# Reshaping a minibinder against the Sol1 ARID domain

The starting design is an 89-residue helical minibinder with no dependable modelled position on its target, the ARID domain of Sol1, a subunit of the SWI/SNF chromatin-remodeling complex of Schizosaccharomyces pombe.

Target sequence: AASFDKFMVSLISFMEKRGTPIKSYPQINNTPINLMMLYALVMRAGGSRQVSAHNFWPKISASLGFPSPDAISLLIQYYNSYLLPYEEAWL

Starting binder: SLERILERIRRRVREHLPDLSEEEQERIIRKLRKFVRELAAILGGEDDEDVLEIIQRAVQFILHGLAIGVFDPEELDAVFDEILEIFAQ

Co-folded model of the target and the binder:
């Protein structure tokens, strides 16, 4: 819980300094996405490039509680918007 | 290989955490090496390139969290336990 709060503060600050501030927290069907867990799951699978190349997005979406196929494309869009720049800053 | 990941940890810590003292860096290096061995044991594949990539990304995640202050170096053991649960699933 404390780690999640620190992660979110850092992500928000990073995106503001980058000039792409987070304006609203991403959600699917009124359920907020756990961005720290999403980031961890993508990194566990080898990064977003590997996730896409091996089509791991359905499994990641289901792990986060979004098993519907409709949620997968939205989850990818949110990752690319909120987390991909963060991932790339660390490569 | 796993050994290569372990060998490069010192350089990665110095590269990503330059503001920490040498003593703090060495403590993190030792703990991070232990974490890598533990994760490799859980995932079960020192020669599997997919497993090695996962380990590499876990190291990146931890170094990132330390660099931005999400992970407190003084509580690193608890942080590693938390992250092992994520990466073991």
């Amino acid at each position: 819980a404390a780690s999640f709060d620190k992660f979110m503060v850092s992500l928000i600050s990073f995106m503001e300094k980058r000039g792409t501030p987070i304006k609203s927290y991403p959600q699917i069907n009124n359920t907020p996405i756990n961005l720290m867990m999403l980031y961890a799951l993508v990194m566990r699978a080898g990064g977003s490039r590997q996730v896409s190349a091996h089509n791991f997005w359905p499994k990641i979406s289901a792990s986060l509680g979004f098993p519907s196929p409709d949620a997968i494309s939205l989850l990818i869009q949110y990752y690319n918007s909120y987390l991909l720049p963060y991932e790339e800053a660390w490569l | 290989s796993l050994e290569r990941i372990l060998e490069r940890i010192r350089r990665r810590v110095r590269e990503h955490l330059p503001d920490l003292s040498e003593e703090e860096q060495e403590r993190i290096i030792r703990k991070l090496r232990k974490f890598v061995r533990e994760l490799a044991a859980i995932l079960g594949g020192e020669d599997d390139e997919d497993v090695l990539e996962i380990i590499q990304r876990a190291v990146q995640f931890i170094l990132h969290g330390l660099a931005i202050g999400v992970f407190d170096p003084e509580e690193l053991d608890a942080v590693f336990d938390e992250i092992l649960e994520i990466f073991a699933q």

Every verdict on binding is a prediction drawn from a modelled interface, so structures and outcomes alike are computed, not measured. Each variant is made from the best design so far, the incumbent, and compared with it. Edits always refer to binder residues.

## The binder's tail and helices

Gln89Asp changes the binder's terminal residue, which has no reliable contacts. Under this variant, interaction with the target is predicted to be about the same. The added negative charge leaves the placement uncertain.

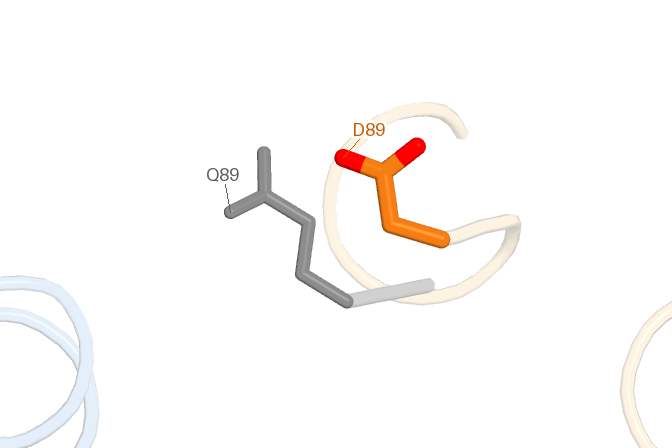
Gln89Asp, with the old side chain gray and the new one orange; target residues, blue in close-ups, are too distant to be drawn here. Each close-up shows one of several predicted models, with close polar atoms joined by dashes; only those that persist from model to model count as bonds in the text.

Phe61Val shrinks an aromatic side chain on helix 3 whose partners are unresolved. Once it is made, the modelled interaction remains as poor as the incumbent's. Without a settled pose, this says little about the ring's value.

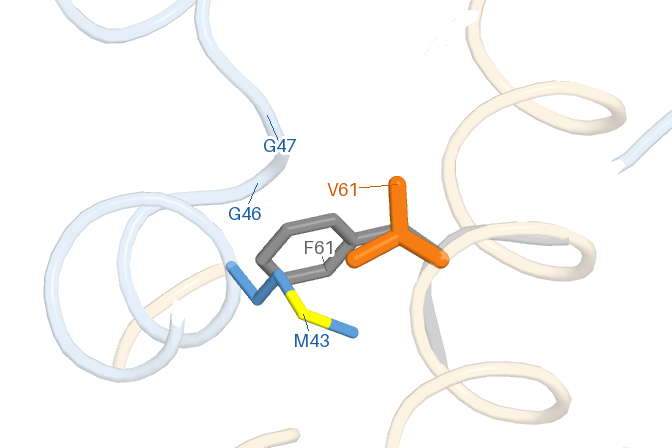
Phe61Val beside target Met43, Gly46 and Gly47.

Gln60Phe/Ile68Thr/Phe87Glu puts a ring and a hydroxyl on helix 3 and an acid on helix 4, all at sites without established contacts. Assessed against the target, it brings no change in predicted affinity and no clear docking site.

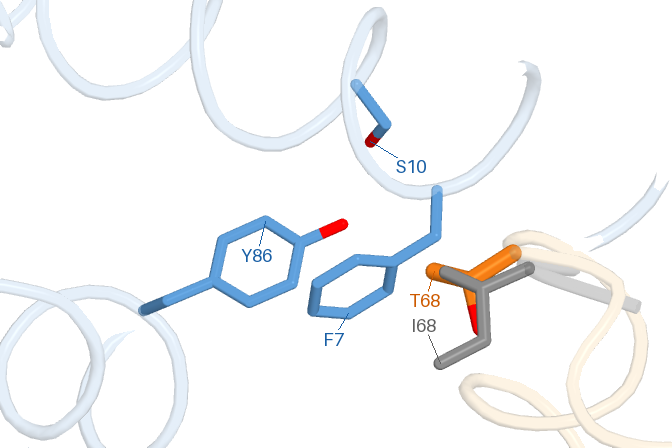
Ile68Thr near target Phe7, Ser10 and Tyr86.

Leu63Val shortens a hydrophobic residue on helix 3, again with no assignable partner. The predicted grip neither tightens nor loosens, and the pose stays doubtful.

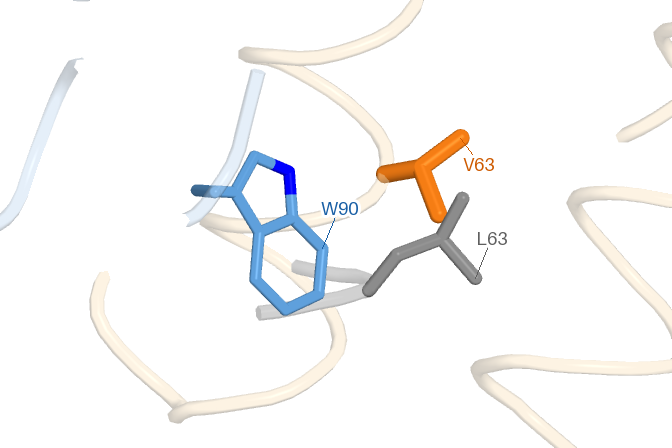
Leu63Val beside target Trp90.

Ile68His exchanges a branched hydrocarbon of uncertain contacts, late in helix 3, for a polar ring. Introduced into the binder, it gives an equally poor computed affinity, with no trustworthy interface.

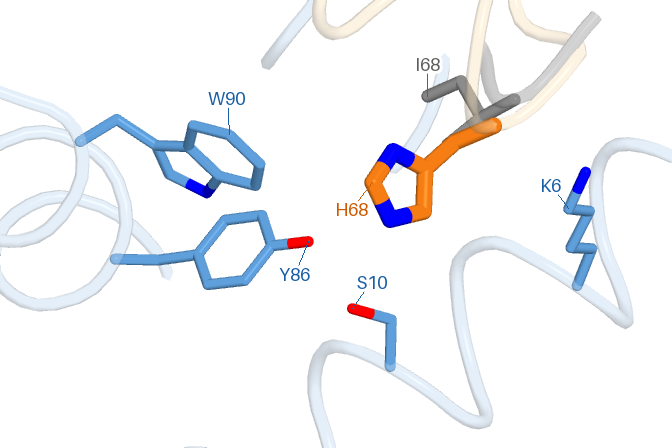
Ile68His with target Lys6, Ser10, Tyr86 and Trp90.

His16Gln/Arg57Lys/Gln89Asn makes mild polar exchanges in helix 1, helix 3 and the tail, none at a defined contact. The combination appears to have no effect on predicted binding, and the binder remains unplaced.

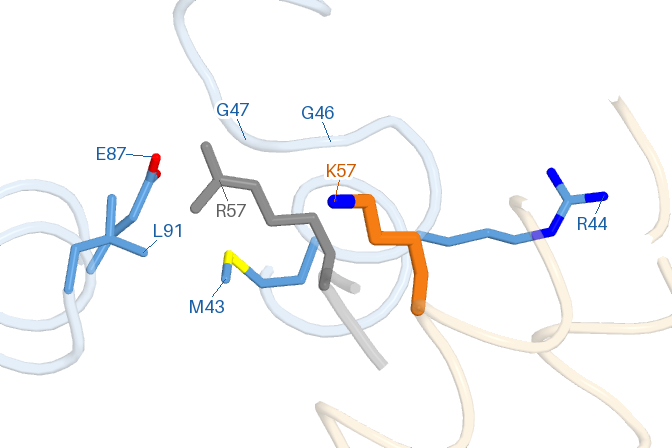
Arg57Lys from the combined variant, with target Met43, Arg44, Glu87 and Leu91.

Gln89Asn alone shortens the terminal amide side chain. Under this variant, the interaction is expected to stay just as poor, and no firm contacts emerge.

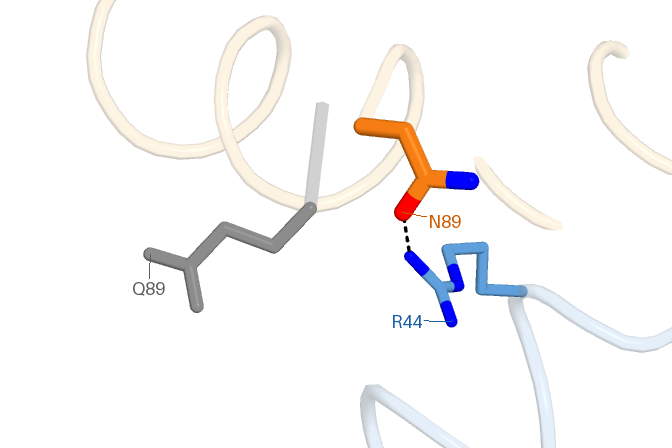
Gln89Asn near target Arg44.

Arg57Lys alone keeps the positive charge on helix 3 but trades a guanidinium group for an amine. Once it is made, the incumbent's weak predicted interaction is preserved. Neither design docks convincingly, so the tie does not show that these residues are interchangeable.

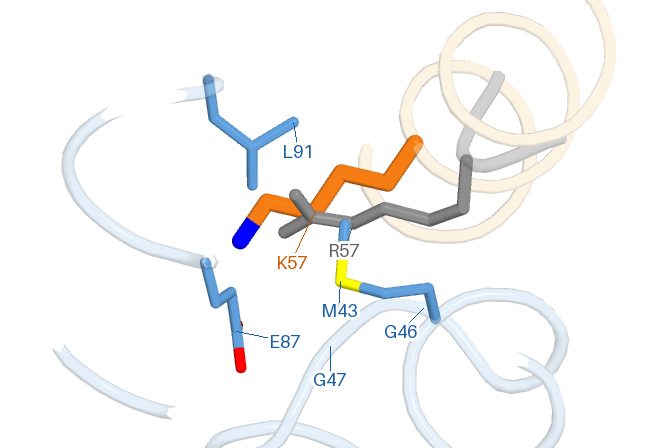
Arg57Lys alone, with target Met43, Gly46, Gly47, Glu87 and Leu91.

Gln60Tyr replaces a helix 3 amide, its partners still unknown, with a phenol ring. The computed result is essentially no change in affinity, and the orientation remains ambiguous.

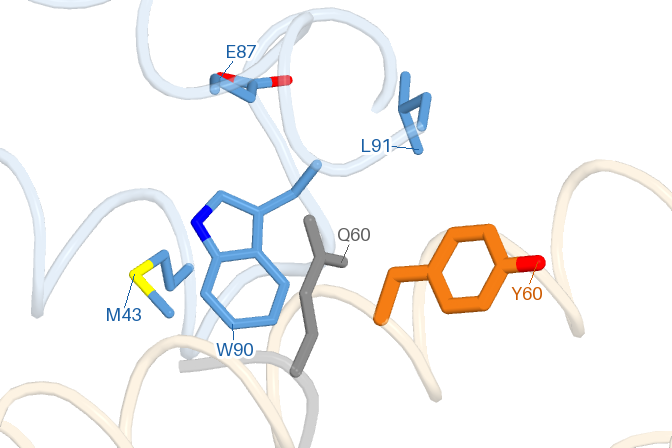
Gln60Tyr among target Met43, Glu87, Trp90 and Leu91.

Glu53His removes a negative charge early in helix 3, where contacts are likewise undefined. The modelled grip is no tighter and no looser, and there is still no interface to interpret.

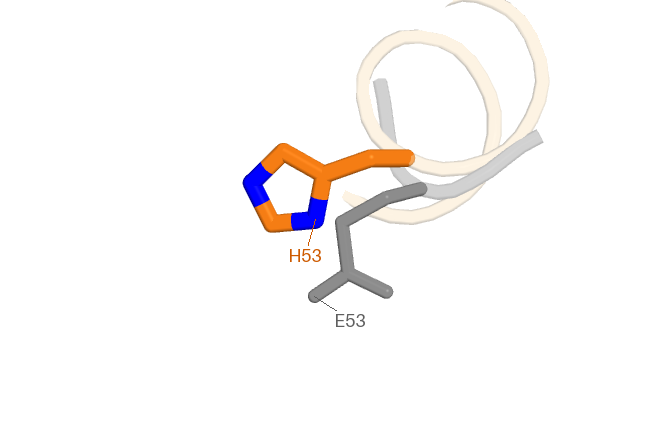
Glu53His, with no target residue near enough to draw.

Gln60Met/Glu82Val/Phe87Asp makes a helix 3 site more hydrophobic and relocates an acid along helix 4, with no known contacts at stake. Together these edits leave the poor predicted affinity unchanged and the pose unresolved. The starting design is still the incumbent.

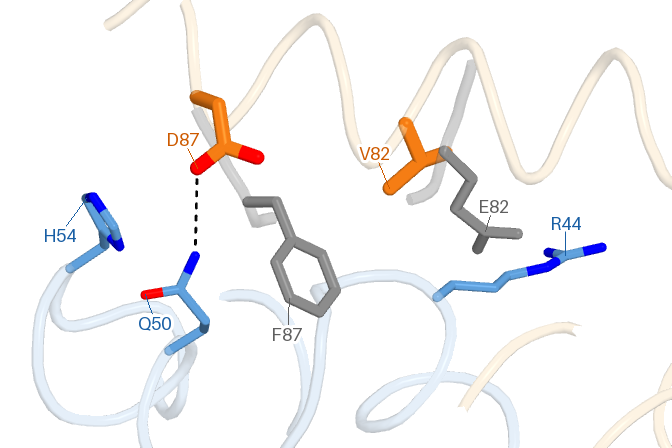
Phe87Asp and Glu82Val with target Arg44, Gln50 and His54.

## The loop after helix 3 and the polar side chains

Val70Ile adds one carbon to a residue without assigned contacts in the loop between helices 3 and 4. It appears to improve predicted binding, and this variant becomes the incumbent. The binder now has a credible pose, with its Ile70 resting against target Met36. The extra reach may help seat the loop, although that contact hardly explains why the whole binder settles.

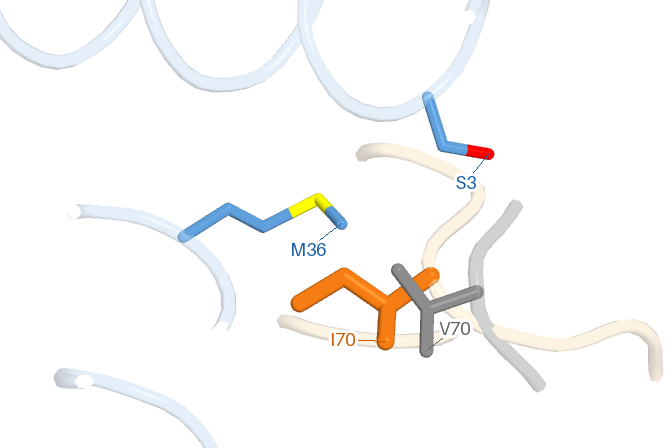
Val70Ile beside target Ser3 and Met36.

Arg57Gln alters a helix 3 residue that lies across target Met43, Gly46, Gly47 and Leu91 and forms a salt bridge with target Glu87. Under this variant, interaction is predicted to be strongly disfavoured, so the arginine stays. The defined pose disappears. Arginine probably suits this site because it can lie flat over the backbone that glycines leave exposed while also pairing with an acid. Glutamine is shorter and has no charge to offer.

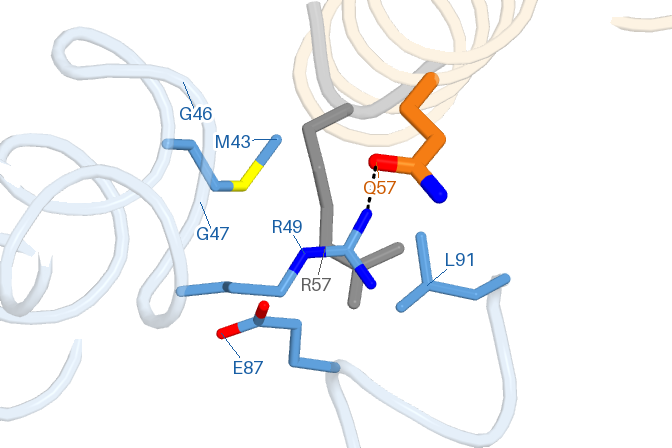
Arg57Gln with target Met43, Gly46, Gly47, Arg49, Glu87 and Leu91.

His16Gln removes a helix 1 ring that leans on target Trp90. Once it is made, the modelled interaction is roughly preserved, and the incumbent stands. The glutamine only grazes Trp90. Elsewhere, binder Ile86 gains contact with target Ala45 and Phe56, while target Arg49 loses its salt bridge to binder Asp50 and lies near the like-charged binder Arg57. These shifts may cancel, or the histidine may simply contribute little.

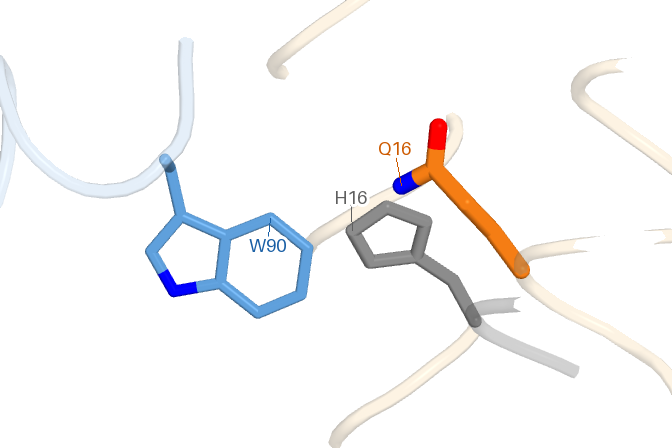
His16Gln beside target Trp90.

Glu82Tyr replaces the helix 4 acid that forms a salt bridge with target Arg44. Assessed against the target, this variant shows a large loss in predicted affinity and is set aside. The binder can no longer be placed reliably. The charge pair probably helps hold helix 4 in position, a job that a bulky, neutral tyrosine seems unable to take over.

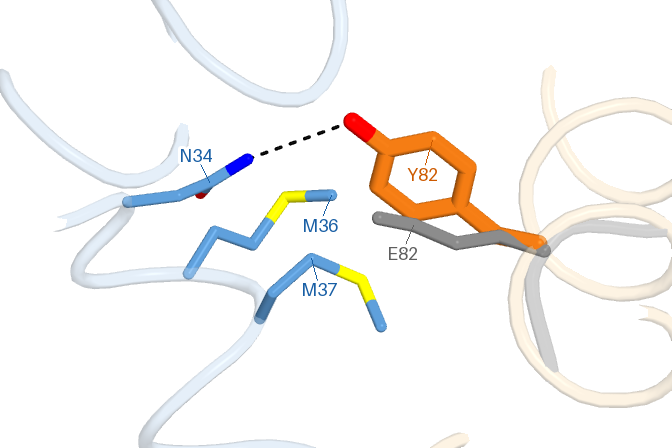
Glu82Tyr, with the old binder overlaid on the new pose, near target Asn34, Met36 and Met37.

## The surface around target Trp90 and Met43

His16Ile/Gln60Phe/Ile70Glu changes separate parts of the interface. In the incumbent, binder His16 touches target Trp90 and binder Ile70 touches target Met36. Binder Gln60 fits against target Met43, Trp90 and Leu91 and hydrogen-bonds to the backbone of target Glu87. The predicted grip of this variant tightens greatly, and all three edits pass into the new incumbent.

Ile16 has no lasting target contact, Phe60 keeps only Trp90, and Glu70 brushes target Ser3, Ala40 and Arg44. Binder His64 gives up target Tyr39 and Trp90 for Phe7, and binder Ile68 reaches target Lys6. An acid near Arg44 may be electrostatically helpful, or helix 3 may sit better overall. The contacts do not clearly account for so large a gain, and no single edit can be credited.

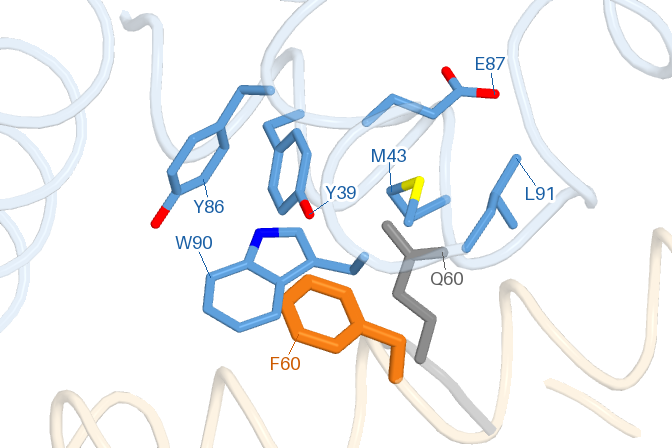
Gln60Phe among target Tyr39, Met43, Tyr86, Glu87, Trp90 and Leu91.

Phe60Gln takes away the ring lying against target Trp90 and restores the original amide. Introduced into the binder, it gives an improved computed affinity, and this variant takes over as incumbent, keeping Ile16 and Glu70.

Gln60 touches target Met43 and Trp90 and recovers its hydrogen bond to the Glu87 backbone. Binder Arg8 and Leu63 now meet Trp90 too, and binder His64 returns to target Tyr39, though binder Arg57 leaves target Leu91. Glutamine probably fits because it combines packing with a hydrogen bond that a phenyl ring cannot make. The reversal also suggests that the preceding gain comes from position 16, position 70 or both, in spite of Phe60.

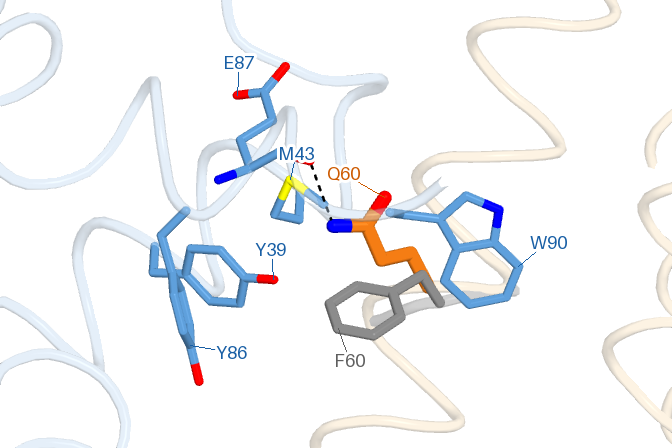
Phe60Gln among target Tyr39, Met43, Tyr86, Glu87 and Trp90.

Arg8Asn/Gln56Arg/Arg57Tyr edits helices 1 and 3. Binder Arg8 and Gln56 both contact target Trp90, and Arg8 hydrogen-bonds to the backbone of target Leu91. Binder Arg57 covers target Met43, Gly46 and Gly47 and pairs with Glu87. The combination appears to impair predicted binding severely and is not kept.

Neither Asn8 nor Arg56 holds a steady contact. Tyr57 covers the same surface as the arginine, plus target Leu91, but cannot form the salt bridge. Binder Gln60 loses target Met43 and its backbone hydrogen bond, and binder Asp50 loses its pairing with target Arg49. New packing on target Gln50 and Trp90 apparently fails to repay the lost polar bonds, though the blame cannot be divided among the edits.

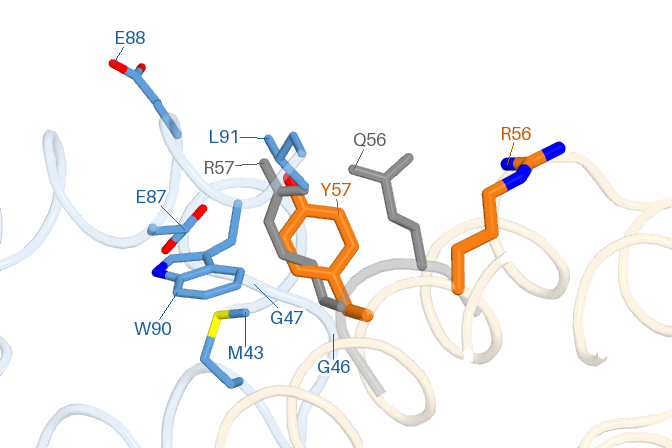
Arg57Tyr and Gln56Arg with target Met43, Gly46, Gly47, Glu87, Trp90 and Leu91.

Ala58Met/Phe61Trp/Ile68Leu enlarges two helix 3 side chains and reshapes another. Binder Ala58 just reaches target Met43, binder Phe61 sits on target Ala40, Met43 and Arg44, and binder Ile68 meets target Phe7. Under this variant, interaction is expected to be heavily disfavoured, and the incumbent is retained.

Met58 now touches target Arg44, Trp61 keeps the phenylalanine's partners, and Leu68 spans target Lys6, Phe7 and Ser10. Target Trp90 exchanges binder Arg8 and Leu63 for Arg12 and Ile16, and the salt bridge from binder Asp50 to target Arg49 breaks. Added bulk may push a snug helix out of position, but these edits are not tested separately.

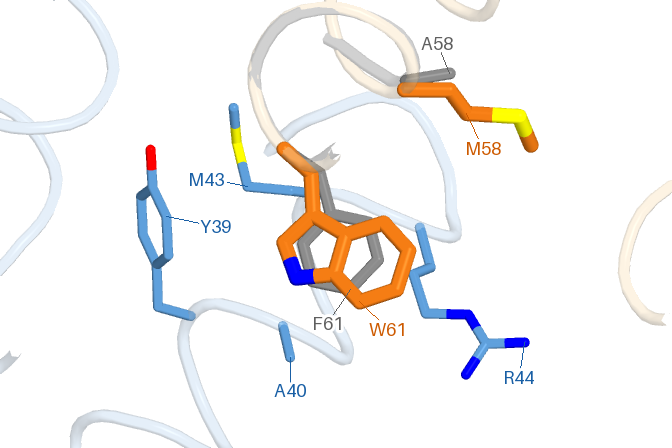
Phe61Trp and Ala58Met against target Tyr39, Ala40, Met43 and Arg44.

## The whole interface

The best design overall is the incumbent produced by Phe60Gln. It differs from the start only by His16Ile/Val70Glu, yet has a well-defined modelled interface and far better predicted binding.

Final binder: SLERILERIRRRVREILPDLSEEEQERIIRKLRKFVRELAAILGGEDDEDVLEIIQRAVQFILHGLAIGEFDPEELDAVFDEILEIFAQ

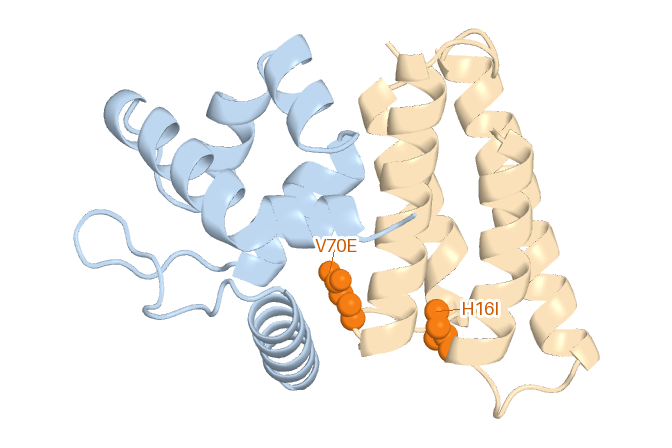
The final complex, with the target pale blue, the binder pale orange and side chains that differ from the start as orange spheres.

The predictions favour a binder that lays helix 3 across target Met43 and matches the surrounding charges. Single edits give the clearest support to three binder positions: arginine at 57, covering target Gly46 and Gly47 and pairing with Glu87; glutamate at 82, facing target Arg44; and glutamine at 60, bonding to the target backbone. Isoleucine at 16 and glutamate at 70 are favoured together, despite little direct contact.

Other preferences rest mainly on the modelled structure. The binder's acidic Asp50 and Glu53 engage target Arg49 and Gln50, and its hydrophobic Phe61, Ile83, Ile86 and Phe87 cover the patch around target Arg44 and Ala45. Binder Arg8, Gln56 and Leu63 flank target Trp90, while binder His64 lies among target Phe7, Tyr39 and Tyr86.

The predictions argue against neutralizing binder positions 57 or 82, putting phenylalanine at 60 and, less certainly, adding bulk at 58 and 61. On this surface they favour keeping salt bridges and backbone hydrogen bonds over trading them for more packing.